# Designing an antibody Fv against a DUF7673 protein

The target is a DUF7673 domain-containing protein from Pseudomonadota, and the sequence used may represent just one domain. Its binding site combines helical surfaces with loops and is rich in charged and polar side chains. All structures and outcomes described here come from model predictions, not experiments.

Target sequence: MATRAREREQRLQRLPEIRLEGEAALRRLLPIAQRDTGQSGVIARFLLNMYNGDRFPFDLTDLRRLDYDVFDDCMAVLKMDFQPEKEVHRYFQNGGAIWEQLAQDWNFKDFGNQGWR

Starting Fv: VH: DVQLQESGPSLVKPSQTLSLTCSVTGDSITRRGWSWIRKFPGNRLEYMGYVNSRGLTYYNPSLKSRISITRDTSKNQYYLDLNSVTTEDTATYYCANGGHDYWGQGTLVTVSA VL: DIVLTQSPATLSVTPGNSVSLSCRASQSVSDSLHWYQQKSHESPRLLIKAASNLMSGIPSRFSGSGSGTDFTLSINSVETEDFGMYFCQQDFKDPVTFGGGTKLEIK

Predicted complex (target, then binder):
């Protein structure tokens, strides 16, 4: 009882730092995803998955192709999104448009709900 | 069949801006990304920058304050501007698509007083 | 920046013999390593994309191998048209970088 309450309180105390680090990681990742580097496609698929997992599935083993710093940034985003304050695209002005443009630029298969009929 | 052709001055004075044009035939420049690469005397290659199919640009940090890559989709051309050149910018300049499977013939630009 | 070190700087070979050219990256580039040939007065020509994928129109005597930091371009039974410069290039992480090249010359 008391141990679980202390753990919850410690998690709450760390949320501001987790959110700060996660937002900074997001702001580093997006420009790389908009590039045409060997890691850019993995980062773009990761960010699109975080935005809409039904439309944009992600193979977790693709994370193995990332540089260490980029992998750590992906982990910081996941840590932030575990207890989200808002969706990942909402950290950017016009974020919805930015993410939809990312989807068009990479031309990934889009698994939207339209096809099950 | 994509073809690229560089054009521009072969001689530029120090402190001036080096301006080159890449003319593309066989595909629309809005369908691909496009790069500028240069080769210095002594066979050293340097990636200068890139413009993607939507017009977003990416510059090598070593050139970021001096480089600009633009395009004119109506002419199917893209451009390199390199400001404040020195003799160390003497090189053969190539345009290429983003996948680097199509290259221009290259143009030698000499920077000399 | 990721440094690509090519060795040897010059490789002398008799036509008909096979050779291997080395490219070593200062950190892992996964398979984002590409090989180019450049002959005198010509533009670079992409031979191998993503470590091992032979480009269309490139003779099958060319092959690539490796992953991470150590990469090899192999030419089985060198022909006289193969002499020239060979460069590796990574686009795994910005900035995109090239190796210093290996000159393949007739022995």
């Amino acid at each position: 009882m008391a141990t679980r309450a202390r753990e919850r309180e410690q998690r709450l105390q760390r949320l501001p730092e987790i959110r700060l680090e996660g937002e900074a990681a997001l702001r580093r990742l997006l420009p790389i995803a908009q590039r045409d580097t060997g890691q850019s496609g993995v980062i773009a698929r990761f960010l699109l998955n975080m935005y809409n997992g039904d439309r944009f599935p992600f193979d977790l083993t693709d994370l193995r192709r990332l540089d260490y710093d980029v992998f750590d940034d992906c982990m910081a985003v996941l840590k932030m999104d575990f207890q989200p304050e808002k969706e990942v695209h909402r950290y950017f002005q016009n974020g919805g448009a930015i993410w939809e443009q990312l989807a068009q630029d990479w031309n990934f298969k889009d698994f939207g709900n339209q096809g099950w009929r | 069949d994509v073809q690229l052709q560089e054009s521009g001055p072969s001689l530029v004075k120090p402190s001036q801006t080096l301006s080159l044009t890449c003319s593309v035939t066989g595909d629309s420049i809005t369908r691909r990304g496009w790069s500028w690469i240069r080769k210095f005397p002594g066979n050293r290659l340097e990636y200068m920058g890139y413009v993607n199919s939507r017009g977003l640009t990416y510059y090598n940090p070593s050139l970021k304050s001096r480089i600009s890559i633009t395009r004119d989709t109506s002419k199917n051309q893209y451009y390199l501007d390199l400001n404040s050149v020195t003799t160390e910018d003497t090189a053969t300049y190539y345009c290429a698509n983003g996948g680097h499977d199509y290259w221009g013939q290259g143009t030698l630009v000499t920077v000399s007083a | 920046d990721i440094v690509l070190t090519q060795s040897p700087a010059t490789l002398s070979v008799t036509p008909g013999n096979s050779v291997s050219l080395s490219c070593r990256a200062s950190q892992s580039v996964s398979d984002s390593l590409h090989w180019y040939q450049q002959k005198s007065h010509e533009s670079p020509r992409l031979l191998i994309k993503a470590a091992s994928n032979l480009m269309s129109g490139i003779p099958s005597r060319f092959s690539g191998s490796g992953s991470g930091t150590d990469f090899t371009l192999s030419i089985n039974s060198v022909e006289t048209e193969d002499f020239g410069m060979y460069f590796c290039q990574q686009d795994f992480k910005d900035p995109v970088t090239f190796g210093g090249g290996t000159k393949l010359e007739i022995k």

Numbering is sequential along each chain and follows no antibody scheme. Binder residues are marked heavy or light, and all others belong to the target.

In the starting design, heavy CDR-H2 lies against target Gln34, Arg35 and Asp36 and reaches Gln104. Light CDR-L3 meets Gly38 and Gln39, while the light chain also forms salt bridges with Arg35, Arg65, Asp67 and Asp69. Each candidate is made from, and compared with, the best design so far, called the incumbent.

## 1. Light D31W

Light D31W is predicted to be deleterious. In CDR-L1, light Asp31 forms a salt bridge with target Arg65, which a bulky, neutral tryptophan cannot reproduce. Losing that pairing may be the cause, but the candidate has no reliable pose in which to check.

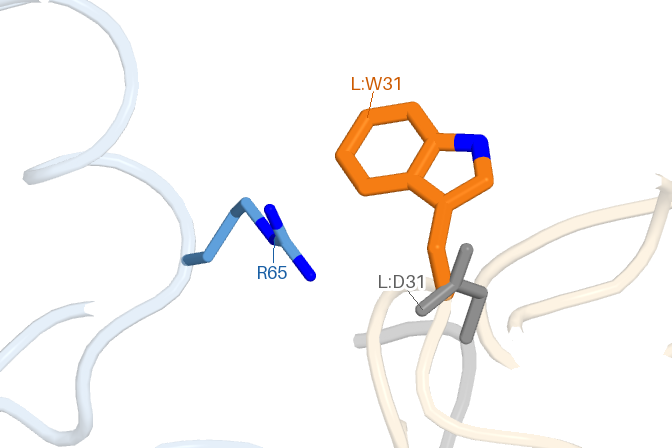
Light D31W near target Arg65, with the old side chain in gray, the new one in orange and target residues in blue. Throughout, dashed lines are the polar contacts of just the one model drawn; the discussion ignores those that don't recur across predictions.

## 2. Light K93H

Computed binding goes down with light K93H. Light Lys93 in CDR-L3 rests against target Asp67 and pairs with both Asp67 and Asp69. Histidine is shorter and mostly uncharged, so it probably suits this acidic patch less well, although the model cannot place the candidate with confidence.

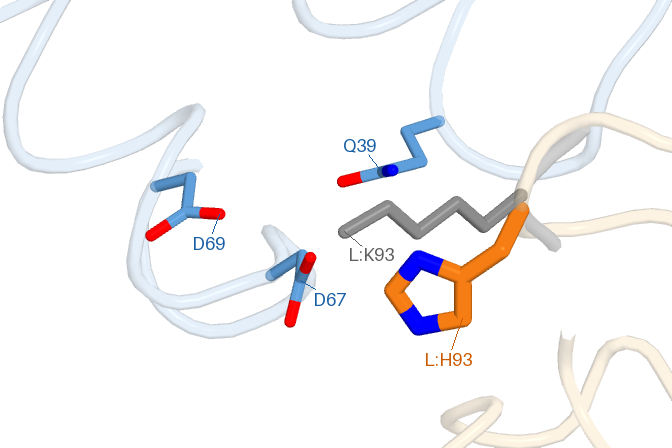
Light K93H laid onto the earlier design's pose, beside target Gln39, Asp67 and Asp69.

## 3. Heavy R54S

Heavy R54S outperforms the incumbent in silico by a wide margin. In CDR-H2, heavy Arg54 hydrogen-bonds to target Gln104. Serine instead sits against Gln101 and hydrogen-bonds to Asp105, as its neighbor heavy Ser53 now does too.

The shorter side chain plausibly lets the loop settle against the helix, where hydroxyls make good partners for a carboxylate. Light Phe92 loses contact with Arg65 and Leu66, and light Lys93 lies less closely against Asp67, yet the net gain is large. This candidate becomes the incumbent.

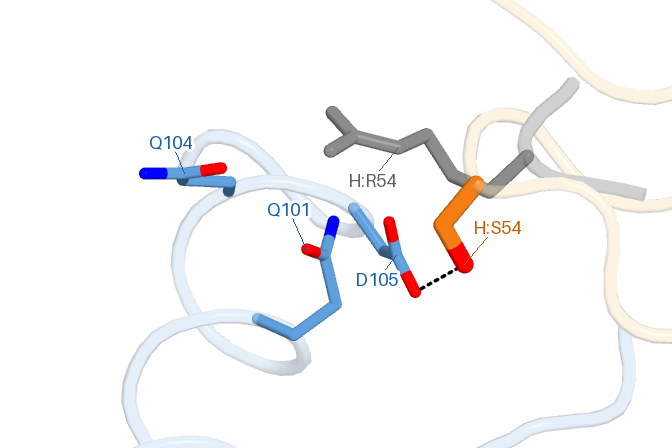
Heavy R54S with target Gln101, Gln104 and Asp105.

## 4. Heavy S53H + G98H

Heavy S53H + G98H is computed to be strongly unfavorable. It replaces the serine bonded to target Asp105 and a CDR-H3 glycine that only grazes Asp36. Either new ring could crowd the interface, but with simultaneous substitutions and no dependable pose, the cause is unresolved.

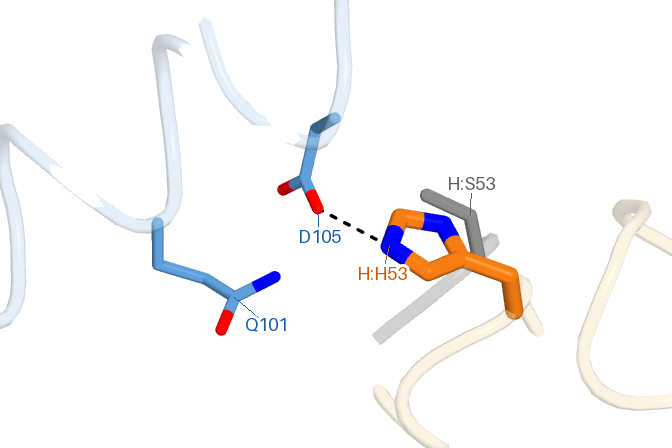
Heavy S53H with target Gln101 and Asp105.

## 5. Light F92L

With light F92L, computed binding goes down. Light Phe92 in CDR-L3 lies against target Gln39 and Asp67. Leucine keeps a backbone hydrogen bond to Gln39 but contacts Gly38, Gln39 and Arg65, leaving Asp67.

New hydrogen bonds link heavy Tyr47 to Asp36 and light Ser32 to Arg65. However, light Lys93 loses its salt bridge to Asp69, heavy Ser54 leaves Gln101, and light Asp94 approaches the like-charged Asp36. The broad aromatic ring appears to position the loop better than a branched chain does.

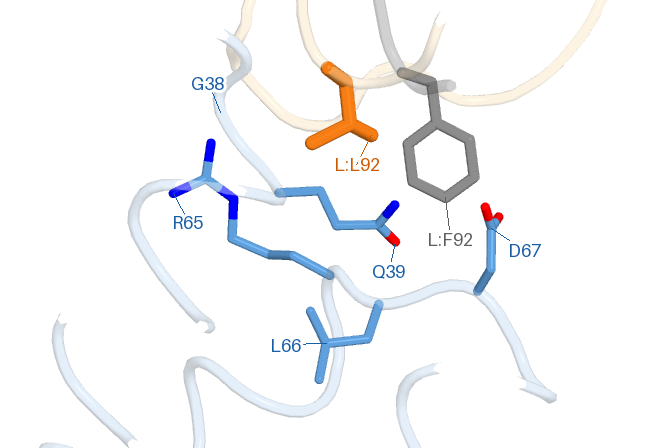
Light F92L among target Gly38, Gln39, Arg65, Leu66 and Asp67.

## 6. Light S32F + N53T

Light S32F + N53T is predicted to be beneficial. Light Ser32 in CDR-L1 scarcely reaches target Gly38, whereas phenylalanine covers Gly38, Gln39 and Arg65. Glycine leaves room for a ring, and the long glutamine and arginine side chains offer surfaces to lie against. Light position 53, in CDR-L2, makes no persistent contact before or after.

Heavy Tyr47 gains Asp36 and heavy Ser53 bonds to Gln101, while heavy Ser54 loses Gln101, heavy Leu56 loses Gln34, and light Asp91 loses its backbone bond to Gly38. The contacts point toward the new ring, but the pairing prevents assigning credit. Both substitutions are carried forward.

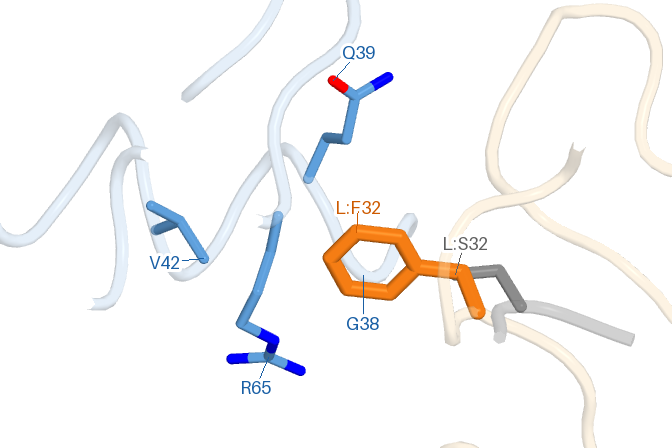
Light S32F with target Gly38, Gln39, Val42 and Arg65.

## 7. Light S30R

Light S30R is predicted to be neutral. Light Ser30 in CDR-L1 hydrogen-bonds to the backbone of target Arg65. Arginine leans against that residue and bonds to the Leu66 backbone instead. Heavy Arg31 also meets Gln104, and light Asp91 regains its backbone bond to Gly38. These extra contacts bring no clear advantage, so the incumbent stays.

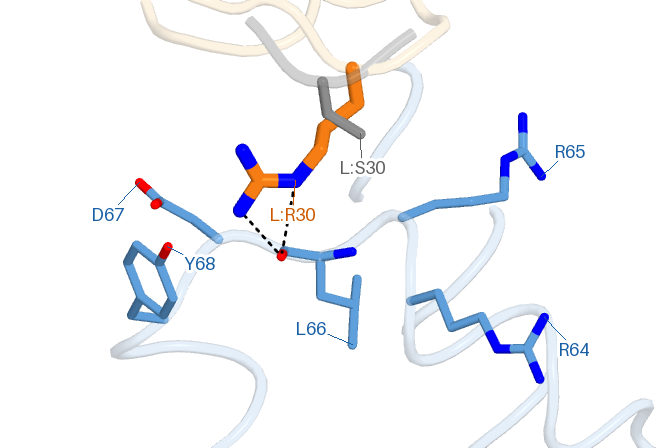
Light S30R beside the target stretch from Arg64 to Tyr68.

## 8. Light F92A

Light F92A underperforms badly in silico. In the incumbent, light Phe92 spans target Gln39, Leu66 and Asp67, while alanine merely brushes Gln39. Light Ser30 also loses its bond to Arg65. Gains between light Phe32 and Val42, and between light Asp91 and Gly38, do not compensate. Together with the leucine result, this suggests that the site needs the surface area of a large ring.

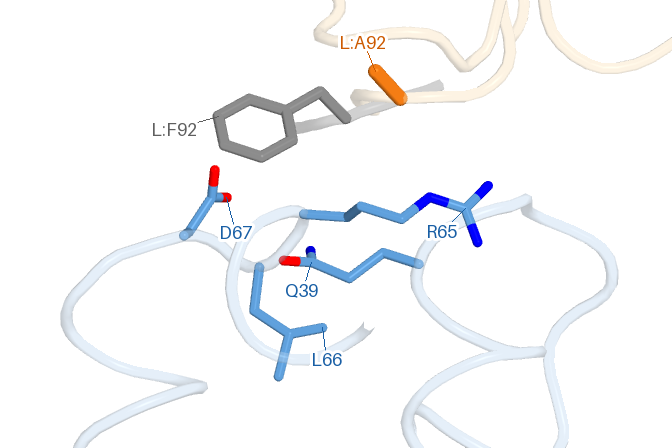
Light F92A with target Gln39, Arg65, Leu66 and Asp67.

## 9. Light V96F

Computed binding goes up with light V96F. Light Val96 in CDR-L3 hardly reaches target Arg35 and Thr37, but phenylalanine sits against Asp36 and Thr37, probably filling space that valine leaves open. Heavy Asn52 gains a hydrogen bond to the Gln34 backbone, and light Asp91 recovers its backbone bond to Gly38. Although heavy Tyr47 gives up a hydrogen bond to Arg35, the candidate takes over as the incumbent.

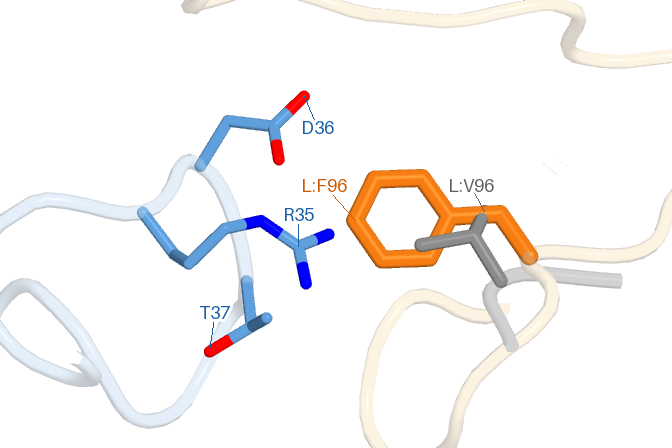
Light V96F against target Arg35, Asp36 and Thr37.

## 10. Light D91R

Light D91R is predicted to be highly deleterious. Light Asp91 in CDR-L3 holds the backbone of target Gly38 through both its main chain and its side chain. Arginine keeps the main-chain bond and reaches Asp36, forming a salt bridge and bonding to its backbone.

Meanwhile, heavy Tyr47 loses Asp36 and heavy Ser53 loses Gln101, though heavy Ser54 and Leu56 regain their contacts with Gln101 and Gln34. The long side chain may displace existing partners of Asp36, so an attractive charge pair need not improve the whole interface.

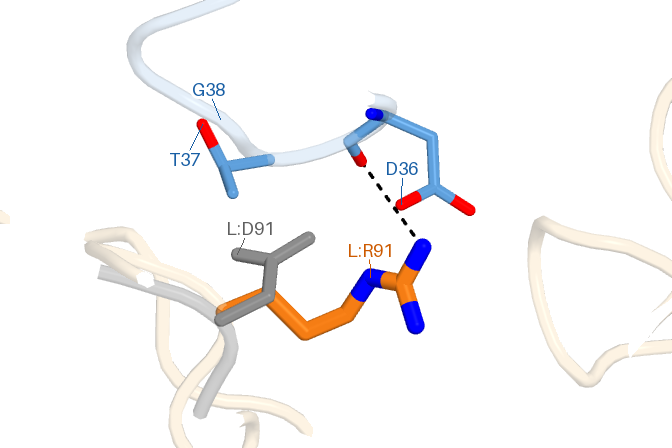
Light D91R with target Asp36, Thr37 and Gly38.

## 11. Light F32Y

The substitution light F32Y is computed to be unfavorable. Tyrosine covers target Gly38, Gln39 and Arg65 as phenylalanine does, and adds a hydrogen bond to the Arg65 backbone. Light Ser30 loses its own bond to that backbone, and light Asp31 no longer nestles against Arg65. The hydroxyl seems to compete with its neighbors for the same target residue.

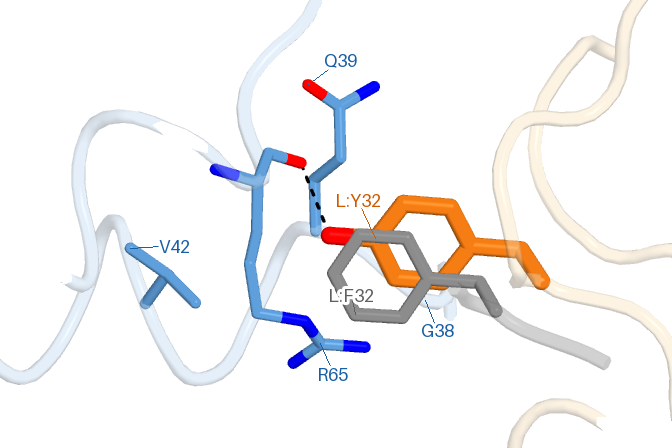
Light F32Y with target Gly38, Gln39, Val42 and Arg65.

## 12. Heavy R31H + S53G

Heavy R31H + S53G leaves computed binding essentially unchanged. In CDR-H1, heavy Arg31 only skims target Gln104 and Asp105, while histidine rests on Gln104. Heavy Gly53 lacks the hydroxyl that bonds to Gln101 and Asp105, but its backbone bonds to Asp105, and the backbone of heavy Thr30 picks up Gln101. Heavy Asn52 loses Gln34. Main-chain bonds apparently can stand in for the serine in this combination, and the incumbent is retained.

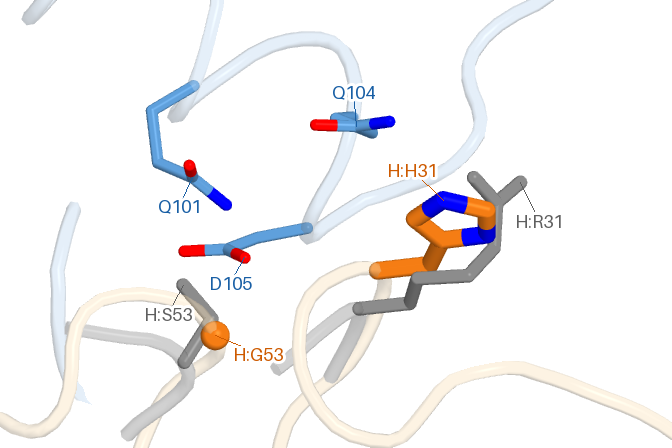
Heavy R31H + S53G with target Gln101, Gln104 and Asp105.

## 13. Light D31G + F32N

Computed binding drops sharply with light D31G + F32N. Glycine at light 31 abandons both the salt bridge and the close contact with target Arg65. Asparagine at light 32 touches Gly38 but, unlike phenylalanine, misses Gln39 and Arg65. Light Ser30 also loses its backbone partner. Releasing Arg65 so thoroughly is a likely cause, though the share of each substitution is unknown.

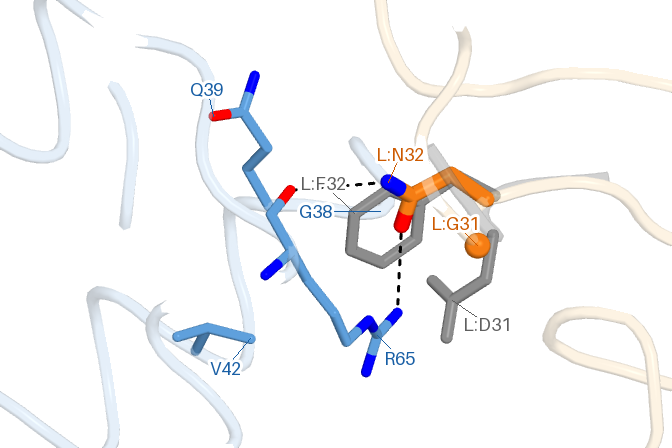
Light D31G + F32N with target Gly38, Gln39, Val42 and Arg65.

## 14. Light F32Y + D91N

Light F32Y + D91N underperforms the incumbent in silico. Light Tyr32 again bonds to the target Arg65 backbone while light Ser30 and Asp31 lose contacts there. Light Asn91 preserves the main-chain bond to Gly38 but lacks the side-chain bond that aspartate makes. Because tyrosine alone is also computed to be unfavorable, this result says little about asparagine beyond its failure to rescue the design.

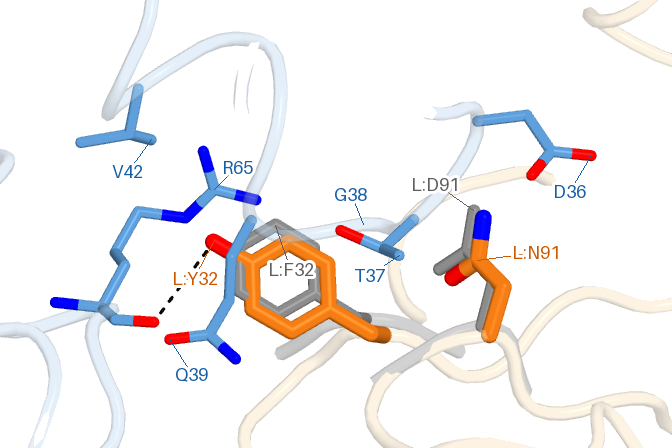
Light F32Y + D91N with target Asp36, Thr37, Gly38, Gln39 and Arg65.

## 15. Light F32H + D94G

Light F32H + D94G is predicted to be severely deleterious. A smaller, more polar ring replaces the phenylalanine over target Gly38, Gln39 and Arg65, and glycine removes the CDR-L3 carboxylate paired with Arg35. Either change could matter, but no trustworthy pose emerges to show how.

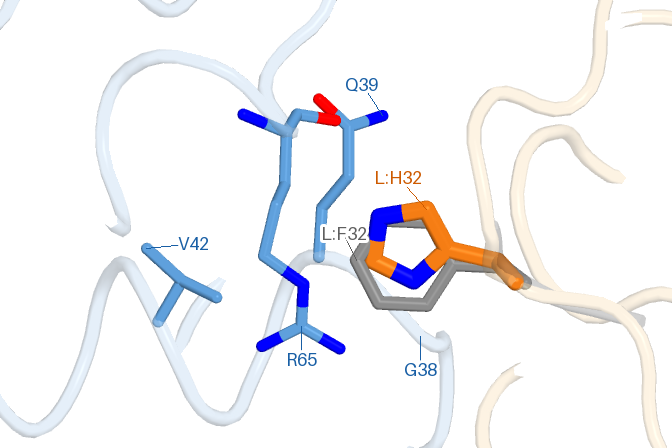
Light F32H laid onto the earlier design's pose, near target Gly38, Gln39, Val42 and Arg65.

## 16. Heavy Y50R + S53H

Heavy Y50R + S53H is computed to be very unfavorable. Heavy Tyr50 in CDR-H2 lies across target Arg35 and Asp36. Arginine forms a salt bridge with Asp36 but brings a positive charge close to Arg35, while heavy Tyr47 loses Asp36 and heavy Tyr58 loses Arg35. Heavy His53 contacts and hydrogen-bonds to Asp105 but lacks serine's bond to Gln101.

Repulsion and a disrupted tyrosine cluster are plausible causes. However, histidine at heavy 53 also appears in candidate 4, so the arginine cannot be singled out.

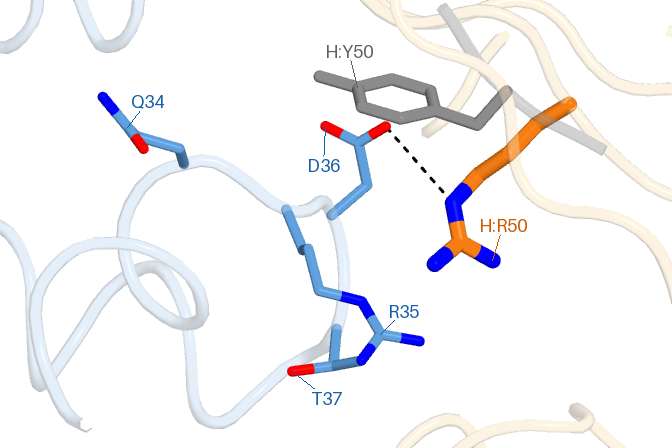
Heavy Y50R with target Gln34, Arg35, Asp36 and Thr37.

## The final design

The best design overall is candidate 9, which carries heavy R54S and light S32F + N53T + V96F. It far outperforms the starting design in silico, and its interface is predicted with confidence.

Final Fv: VH: DVQLQESGPSLVKPSQTLSLTCSVTGDSITRRGWSWIRKFPGNRLEYMGYVNSSGLTYYNPSLKSRISITRDTSKNQYYLDLNSVTTEDTATYYCANGGHDYWGQGTLVTVSA VL: DIVLTQSPATLSVTPGNSVSLSCRASQSVSDFLHWYQQKSHESPRLLIKAASTLMSGIPSRFSGSGSGTDFTLSINSVETEDFGMYFCQQDFKDPFTFGGGTKLEIK

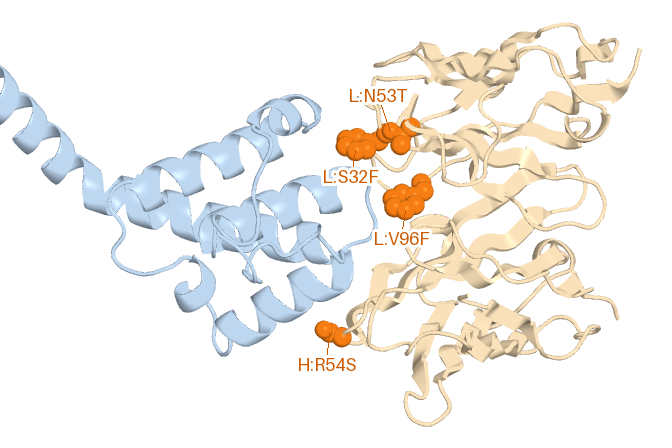
The final complex, with the target in pale blue, the binder in pale orange and side chains that differ from the start as orange spheres.

## What the target wants from a binder

The predictions favor aromatic rings over the center of the site: light Phe32 on target Gly38, Gln39 and Arg65, light Phe92 on Gln39 and Asp67, and light Phe96 on Asp36 and Thr37. Heavy Tyr47, Tyr50 and Tyr58 complete the cover of Arg35 and Asp36.

Around these rings, they favor keeping complementary charges, with light Asp31 facing Arg65, light Lys93 facing Asp67 and light Asp94 facing Arg35, although the last is never tested alone. Light Asp91 holds the Gly38 backbone. Near the helix bearing Gln101 and Asp105, small residues suit heavy 53 and 54, while light 30 accepts either serine or arginine.

The predictions argue against shrinking light Phe92, adding a hydroxyl to light Phe32, or removing the charges at light 31 and 93. Candidates with histidine at heavy 53, or with a new arginine reaching Asp36, also fare poorly. On this target, a new hydrogen bond or salt bridge is a doubtful gain when it displaces the contacts already in place.